How does an antibody grip a surface crowded with arginine and lysine? These side chains are long and flexible, with a positive charge at the tip and a hydrocarbon stem beneath, so a partner must accommodate both kinds of chemistry. A site on the bacterial ribonuclease VapC poses this problem to an antibody Fv. Every structure and binding effect described here is computed, not measured.

Target sequence: MNLLLDTHVWIWSVGSPDRVSTRARAALLKPRNTVALSPVSIWEALLLAEKGRVELAPDPWWWIRSALATWPMRELPLTHEVALRSRSVRLPHDDPADRFIAATAMVHGFTLVTADRTLLECPDIRVLPAT

Starting Fv: VH: QVQLVQSGAEVKKPGASVKVSCKASGYIFTSYEIEWVRQAPRQGLEWMGEIFPNDDPPRLNQKFKDRVTMTRDTSTSTVYMELSSLRSEDTAVYYCARPNDLDALVYWGQGTLVTVSS VL: DIVMTQTPLSLSVTPGQPASISCRSSQSLVYWDGVTQLYWYLHKPGQPPQLLIYELSNRLSGVPDRFSGSGSGTDFTLKISRVEAEDVGVYYCMQDFNLPDTFGGGTKVEIK

This is the structural model for those sequences.
Amino acid sequence: MNLLLDTHVWIWSVGSPDRVSTRARAALLKPRNTVALSPVSIWEALLLAEKGRVELAPDPWWWIRSALATWPMRELPLTHEVALRSRSVRLPHDDPADRFIAATAMVHGFTLVTADRTLLECPDIRVLPAT
Amino acid sequence: QVQLVQSGAEVKKPGASVKVSCKASGYIFTSYEIEWVRQAPRQGLEWMGEIFPNDDPPRLNQKFKDRVTMTRDTSTSTVYMELSSLRSEDTAVYYCARPNDLDALVYWGQGTLVTVSS
Amino acid sequence: DIVMTQTPLSLSVTPGQPASISCRSSQSLVYWDGVTQLYWYLHKPGQPPQLLIYELSNRLSGVPDRFSGSGSGTDFTLKISRVEAEDVGVYYCMQDFNLPDTFGGGTKVEIK
Repeated sequence: MNLLLDTHVWIWSVGSPDRVSTRARAALLKPRNTVALSPVSIWEALLLAEKGRVELAPDPWWWIRSALATWPMRELPLTHEVALRSRSVRLPHDDPADRFIAATAMVHGFTLVTADRTLLECPDIRVLPAT
Repeated sequence: QVQLVQSGAEVKKPGASVKVSCKASGYIFTSYEIEWVRQAPRQGLEWMGEIFPNDDPPRLNQKFKDRVTMTRDTSTSTVYMELSSLRSEDTAVYYCARPNDLDALVYWGQGTLVTVSS
Repeated sequence: DIVMTQTPLSLSVTPGQPASISCRSSQSLVYWDGVTQLYWYLHKPGQPPQLLIYELSNRLSGVPDRFSGSGSGTDFTLKISRVEAEDVGVYYCMQDFNLPDTFGGGTKVEIK
């Protein structure tokens, strides 16, 4: 499988792996699977830390660089096509991060690993429950 | 309903090539890989490889690496498997299959008999 | 490549009797979280392979509960508690832990 992590699943997989289900962890660790991350998830992690929604110790910049060095992931780029598709993906809300991440999964043909119910119910993408 | 419909049976001579098609319907073609498995009469089931719905290179069983080509046509929702330099031991039923959301092969084509005879 | 070894090669069973099929892998199929990458397929004549058991012991929806999978990191068993006529075919274990995916040699189940 080709797997794209949403932002929270990425943060949990690095810092709190017990919050990720056994099945999702098995998929992420399976040697044949490709695990990827969007640049939007890095931007969102910084924003969440700034807002106090997540704690990225000792500081967010160090945490993110260390996480990417420890667990290298394939970068799925934010292309013009991803940006265009972000406004056509069928989600019930306008959260920009969710729309870009869902569009990234759709355009690149990746399975989105997420705990968010609205993303799990999106008809335009393949999903794997993280919890 | 997920359906995989394969091309018809073929008879080939040793050294020739065969190209089997697998037309997909009932799902978003660009969301799932397609895998190929063959069943030889005396050798059982054998995984040949998988093709991604994007531009990623196919993952091929190294047993076939120089003889197998996998391609797709997104406009027709069709995957192709081509096996070259055919030998008598390549006589088999060739299946395309698609995983479910748990990465288990649940959806199978009807199979394509390829007979290699001199 | 991971070698999958099945025993027996064939099995002739009286209807209603139990059957047991063994599969052994050349290396562990278990991640440290305990999920085992082992699958059981039934291949009936004239049909594509059908999945019975995924990830060691989980029955696919619609598979009768007389089928059960069990085992440890290298030794696996498929049990049929009461063999029925529709269970005739060749059973394969399979791993997708490492590429390439590999199947066991198959076990032919027949009715006496």

HC and LC mark the binder's heavy and light chains, and residues without a prefix belong to the target. Numbering runs sequentially along each chain. Each step is compared with the reference, the best design so far, which is initially the starting Fv.

## Step 1: HC 103

With HC D103→H, the binder stands far below the reference in predicted binding. The aspartate, in CDR-H3, lies against M1 and forms a salt bridge with K30. Histidine is mostly neutral, so the missing negative charge is a likely cause, although the variant has no reliable pose to inspect.

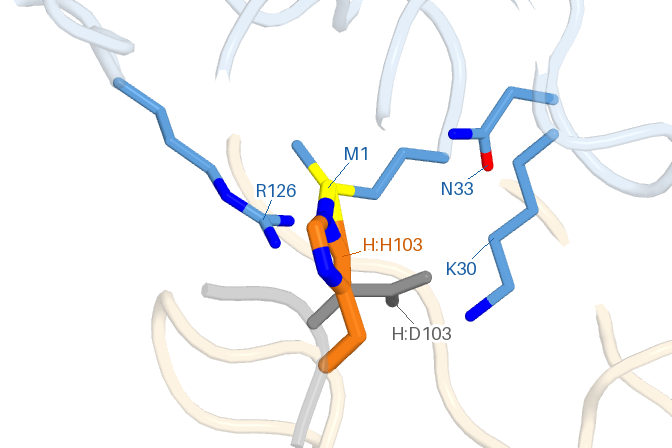
HC D103→H, with the old side chain in gray, the new one in orange, and target residues M1, K30, N33 and R126 in blue. Dashes in these pictures mark polar contacts in a single prediction; the text follows the consensus of the predictions, so the two can differ.

## Step 2: HC 52 and HC 101

The sequence containing HC F52→H and HC D101→I is predicted to bind much more loosely. In the reference, the phenylalanine rests on N2 and the aspartate pairs with R126. Isoleucine cannot make that salt bridge, and histidine offers a smaller, more polar ring. The new complex is uncertain, and either mutation could be responsible.

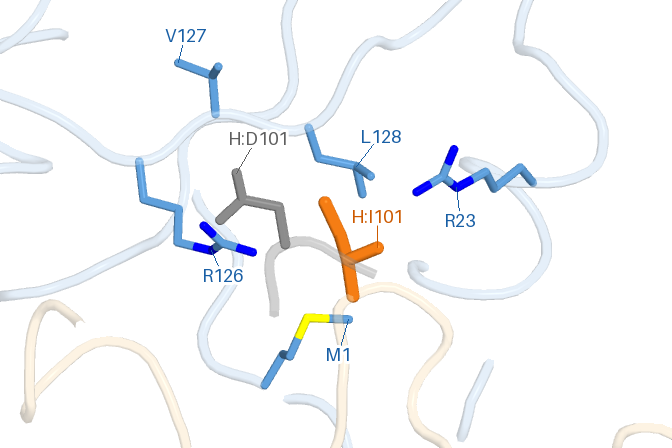
HC D101→I with target residues M1, R23, R126, V127 and L128.

## Step 3: HC 33 and HC 102

After HC E33→D and HC L102→Q, the binder shows a large loss in computed affinity and cannot be placed with confidence. The original glutamate bridges to R126, while the leucine lies along R23. Aspartate keeps the charge but may fall short of its partner, and glutamine makes a nonpolar contact polar.

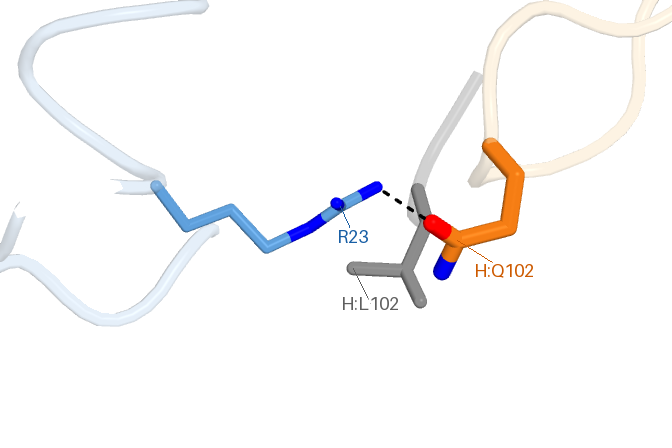
HC L102→Q beside target residue R23.

## Step 4: HC 52 and LC 96

The prediction for HC F52→L with LC D96→Y is a steep drop in affinity. The mutations remove the ring against N2 and a CDR-L3 carboxylate that pairs with both K30 and R32. Leaving those charges unmatched is plausibly costly, but no dependable structure confirms it.

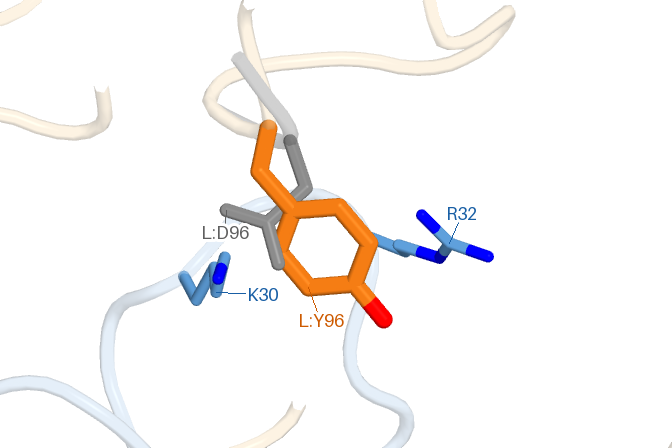
LC D96→Y with target residues K30 and R32.

## Step 5: HC 59 and LC 96

Following HC R59→Y and LC D96→L, the target is expected to be bound far worse, in an unresolved orientation. HC R59 hydrogen-bonds to T34 and the R32 backbone, despite sitting near the like charge of R32. Both variants lacking LC D96 fare badly, which suggests that its charge matters, though neither changes it alone.

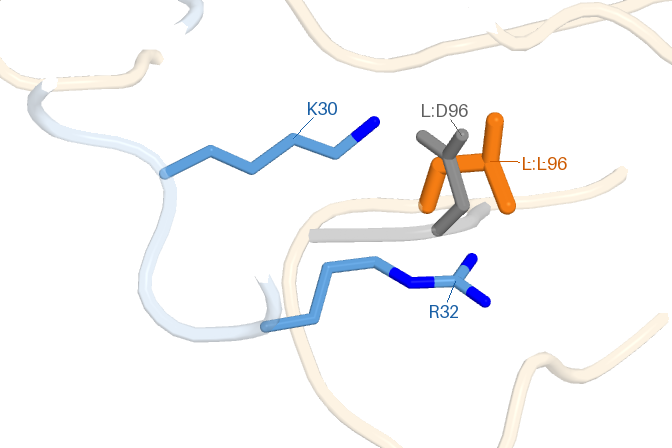
LC D96→L, laid onto the earlier design's pose, with target residues K30 and R32.

## Step 6: HC 32 and HC 54

The binder carrying HC Y32→S and HC N54→S greatly underperforms the reference in modelled binding. The tyrosine leans on R126, and the asparagine hydrogen-bonds to the H108 backbone. Serine may be too short for either role, but the variant's own contacts cannot be established.

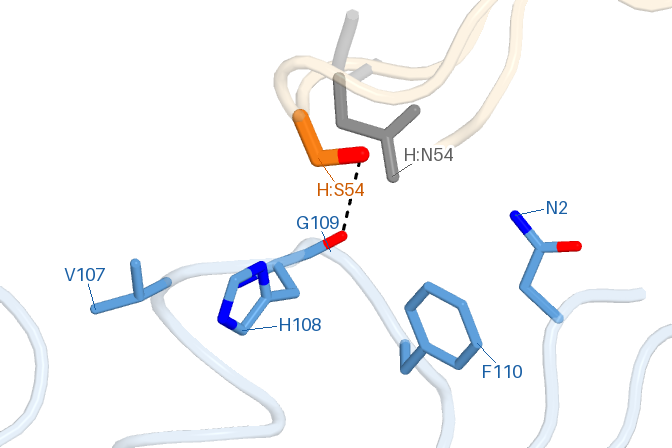
HC N54→S with target residues N2, H108, G109 and F110.

## Step 7: HC 102 and LC 98

With HC L102→Q and LC N98→W, predicted binding stands about level with the reference, which is retained. Glutamine lies along R23 as leucine does, and tryptophan turns a glancing contact with P31 into packing. LC F97 gains contact with K30 and P31, while LC Y31 loses K30 and HC R59 loses T34. Unless the tryptophan masks a penalty, this points to HC E33→D as the main liability in step 3.

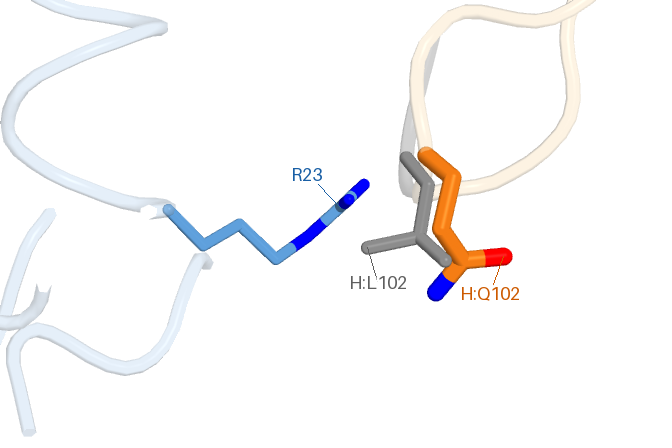
HC L102→Q and target residue R23.

## Step 8: HC 30 and LC 31

The sequence containing HC T30→Q and LC Y31→Q is computed to bind far less tightly, with no trustworthy pose. The threonine only grazes G109, whereas the tyrosine covers K30 and P31. Losing the ring seems the likelier cause, but the effects are not separated.

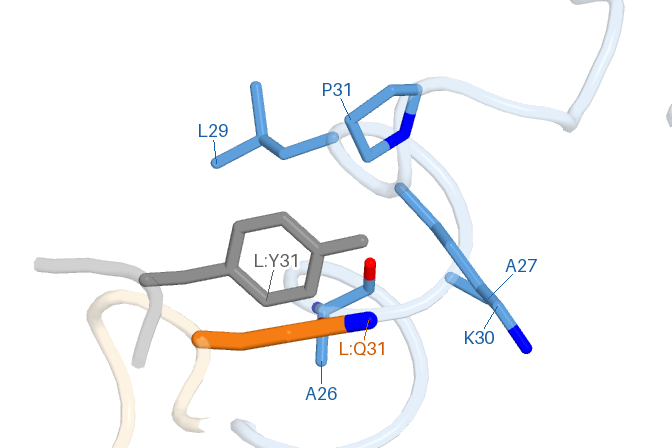
LC Y31→Q with target residues A26, A27, L29, K30 and P31.

## Step 9: HC 31 and LC 35

After HC S31→F and LC V35→I, the binder shows a large gain in predicted affinity. Where serine merely brushes D124 and R126, phenylalanine spreads across D124, I125 and R126, and its backbone hydrogen-bonds to R126. Isoleucine extends valine's contact with A26 to T22 and R23 on the same helix. Elsewhere, LC F97 meets P31, while LC Y31 lets go of K30 and P31.

Both larger side chains probably bury more surface, though the credit cannot be divided. This variant becomes the reference.

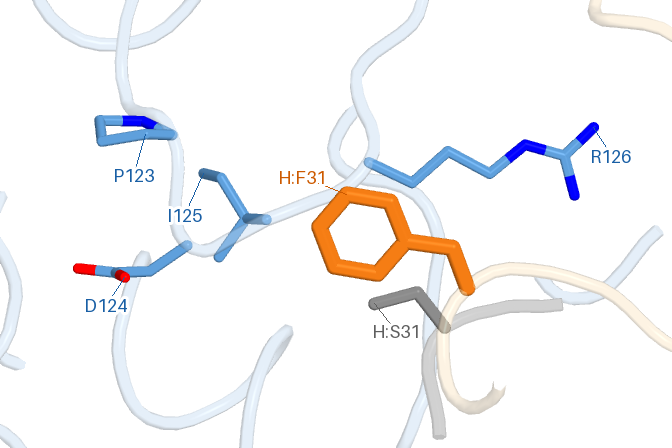
HC S31→F with target residues P123, D124, I125 and R126.

## Step 10: LC 37 and LC 98

For LC Q37→R with LC N98→A, the expectation is a loss in affinity. Glutamine touches and hydrogen-bonds to K30, whereas arginine bonds to the A26 backbone instead. Alanine gives up a faint contact with P31, which LC F97 also loses. A positive charge near K30 may be unfavorable, although either mutation could contribute.

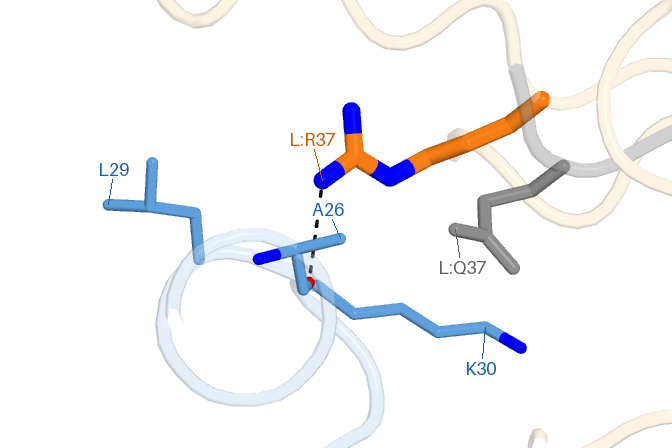
LC Q37→R with target residues A26, L29 and K30.

## Step 11: LC 37

Following LC Q37→W, the target is predicted to be bound better than by the reference. Tryptophan gives up the hydrogen bond to K30 but lies against both K30 and A26, and LC D96 gains a backbone hydrogen bond to K30. The broad, uncharged ring apparently suits the alanine methyl group and the lysine stem. The mutation is carried forward.

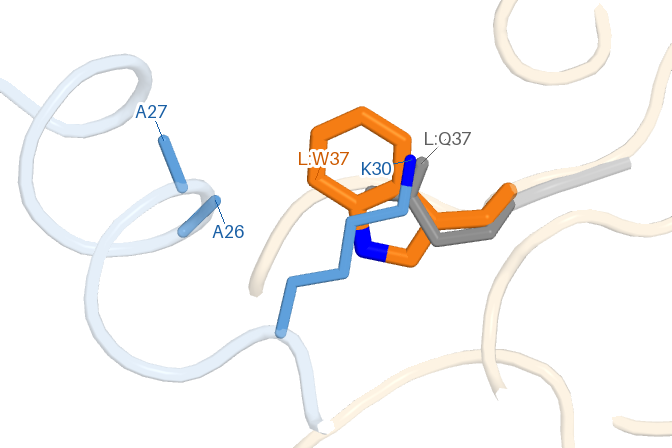
LC Q37→W with target residues A26, A27 and K30.

## Step 12: HC 35 and LC 32

The binder carrying HC E35→D and LC W32→M roughly matches the reference in computed binding. The shorter acid still makes the salt bridge to R32, and methionine forfeits only a marginal contact with L29. HC L102 exchanges packing against R23 for a backbone hydrogen bond. Little of consequence seems to change, and neither mutation is kept.

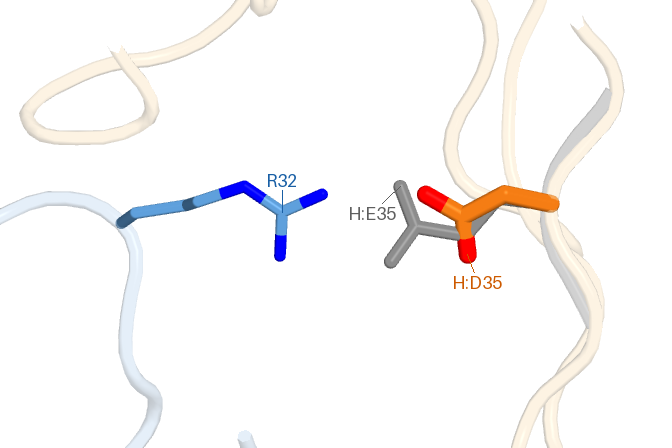
HC E35→D beside target residue R32.

## Step 13: HC 99 and LC 30

With HC P99→G and LC V30→S, the binder stands above the reference in predicted binding. Neither position holds a steady target contact before or after. However, HC D101 moves its salt bridge from R126 to R23 and gains a backbone hydrogen bond to R126, while HC D56 gains a hydrogen bond to N2.

Replacing rigid proline with glycine may let CDR-H3 settle differently, though the serine could also contribute. Both mutations enter the reference.

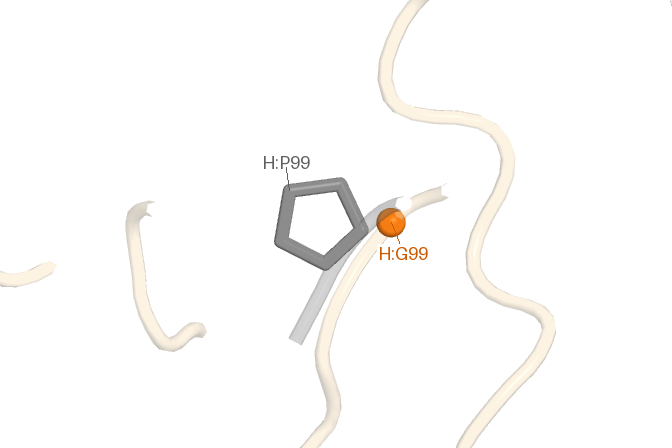
HC P99→G, with no target residue near enough to draw.

## Step 14: HC 31

The sequence containing HC F31→M is modelled as binding more loosely. Methionine still meets I125 and R126 but loses D124 and the backbone hydrogen bond, and HC D101 swings back from R23 to R126. A flat ring appears to fit this loop better than a flexible chain, so phenylalanine stays.

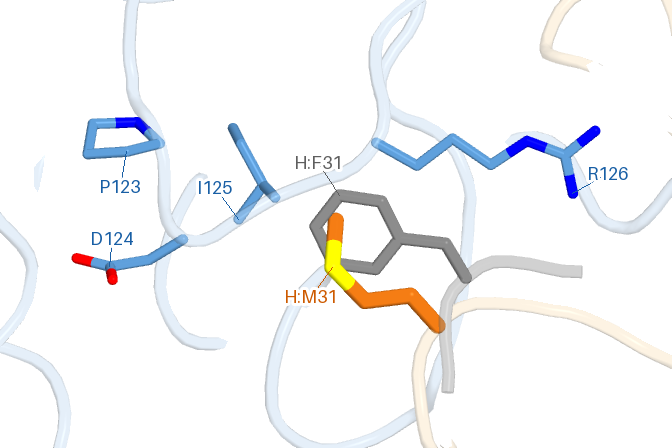
HC F31→M with target residues P123, D124, I125 and R126.

## Step 15: LC 34 and LC 37

After LC G34→L and LC W37→K, predicted affinity falls sharply. Leucine reaches T22, R25 and A26, where glycine makes no lasting contact. Lysine loses the tryptophan's contacts with A26 and A27 and brings a like charge close to K30, while CDR-H3 loses bonds to R23 and R126. Repulsion would agree with step 10, but replacing glycine could also strain the loop.

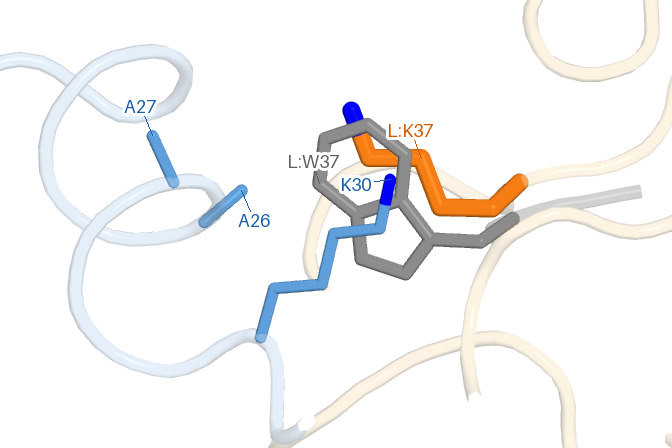
LC W37→K with target residues A26, A27 and K30.

## Step 16: LC 31

The prediction for LC Y31→L is a loss in affinity. In the current reference, tyrosine spans L29 and P31, whereas leucine reaches only L29. HC D101 also loses R23, and HC L102 loses L128. Consistent with step 8, the position seems to need the reach of a ring.

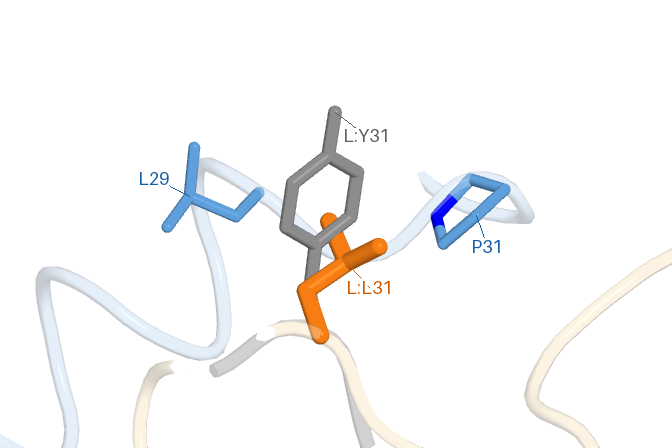
LC Y31→L with target residues L29 and P31.

## What the target asks of a binder

The best design in the series combines HC S31→F, HC P99→G, LC V30→S, LC V35→I and LC Q37→W. It is predicted to bind far better than the starting Fv, and its interface is modelled with confidence.

Its sequence: VH: QVQLVQSGAEVKKPGASVKVSCKASGYIFTFYEIEWVRQAPRQGLEWMGEIFPNDDPPRLNQKFKDRVTMTRDTSTSTVYMELSSLRSEDTAVYYCARGNDLDALVYWGQGTLVTVSS VL: DIVMTQTPLSLSVTPGQPASISCRSSQSLSYWDGITWLYWYLHKPGQPPQLLIYELSNRLSGVPDRFSGSGSGTDFTLKISRVEAEDVGVYYCMQDFNLPDTFGGGTKVEIK

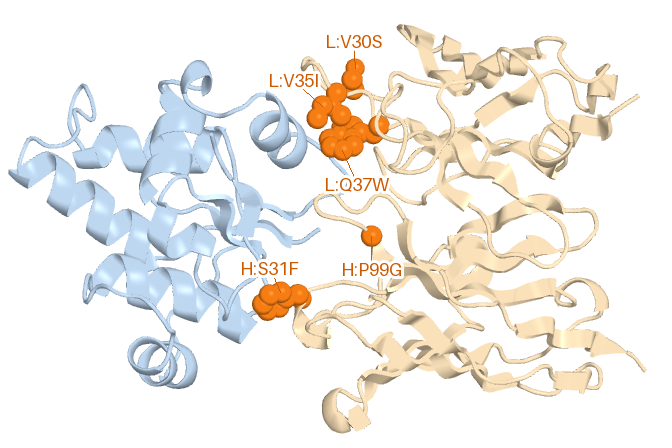
The whole final complex, with the target in pale blue, the binder in pale orange, and side chains that differ from the start as orange spheres.

The predictions favor acids facing the target's positive charges. In the final model, HC E33 and HC D103 pair with R126, HC D101 and LC E55 with R23, LC D96 with K30, and HC D56 with R74. HC E35, HC E50 and LC D101 engage R32. Every variant that removes one of these charges ranks far lower, although only HC D103 is changed alone. Length may matter too, since aspartate appears adequate at HC 35 but probably not at HC 33.

Around these salt bridges, the predictions favor broad nonpolar contact: phenylalanine at HC 31 across D124 to R126, tryptophan at LC 37 against A26, A27 and K30, and tyrosine at LC 31 over L29 and P31. Single mutations support each choice. Isoleucine at LC 35, glycine at HC 99 and serine at LC 30 have support only from paired mutations, as does keeping HC Y32, HC F52 and HC N54.

The predictions weigh against neutralizing the interface acids, trading the rings at HC 31 or LC 31 for aliphatic chains, and placing a positive charge at LC 37, beside K30.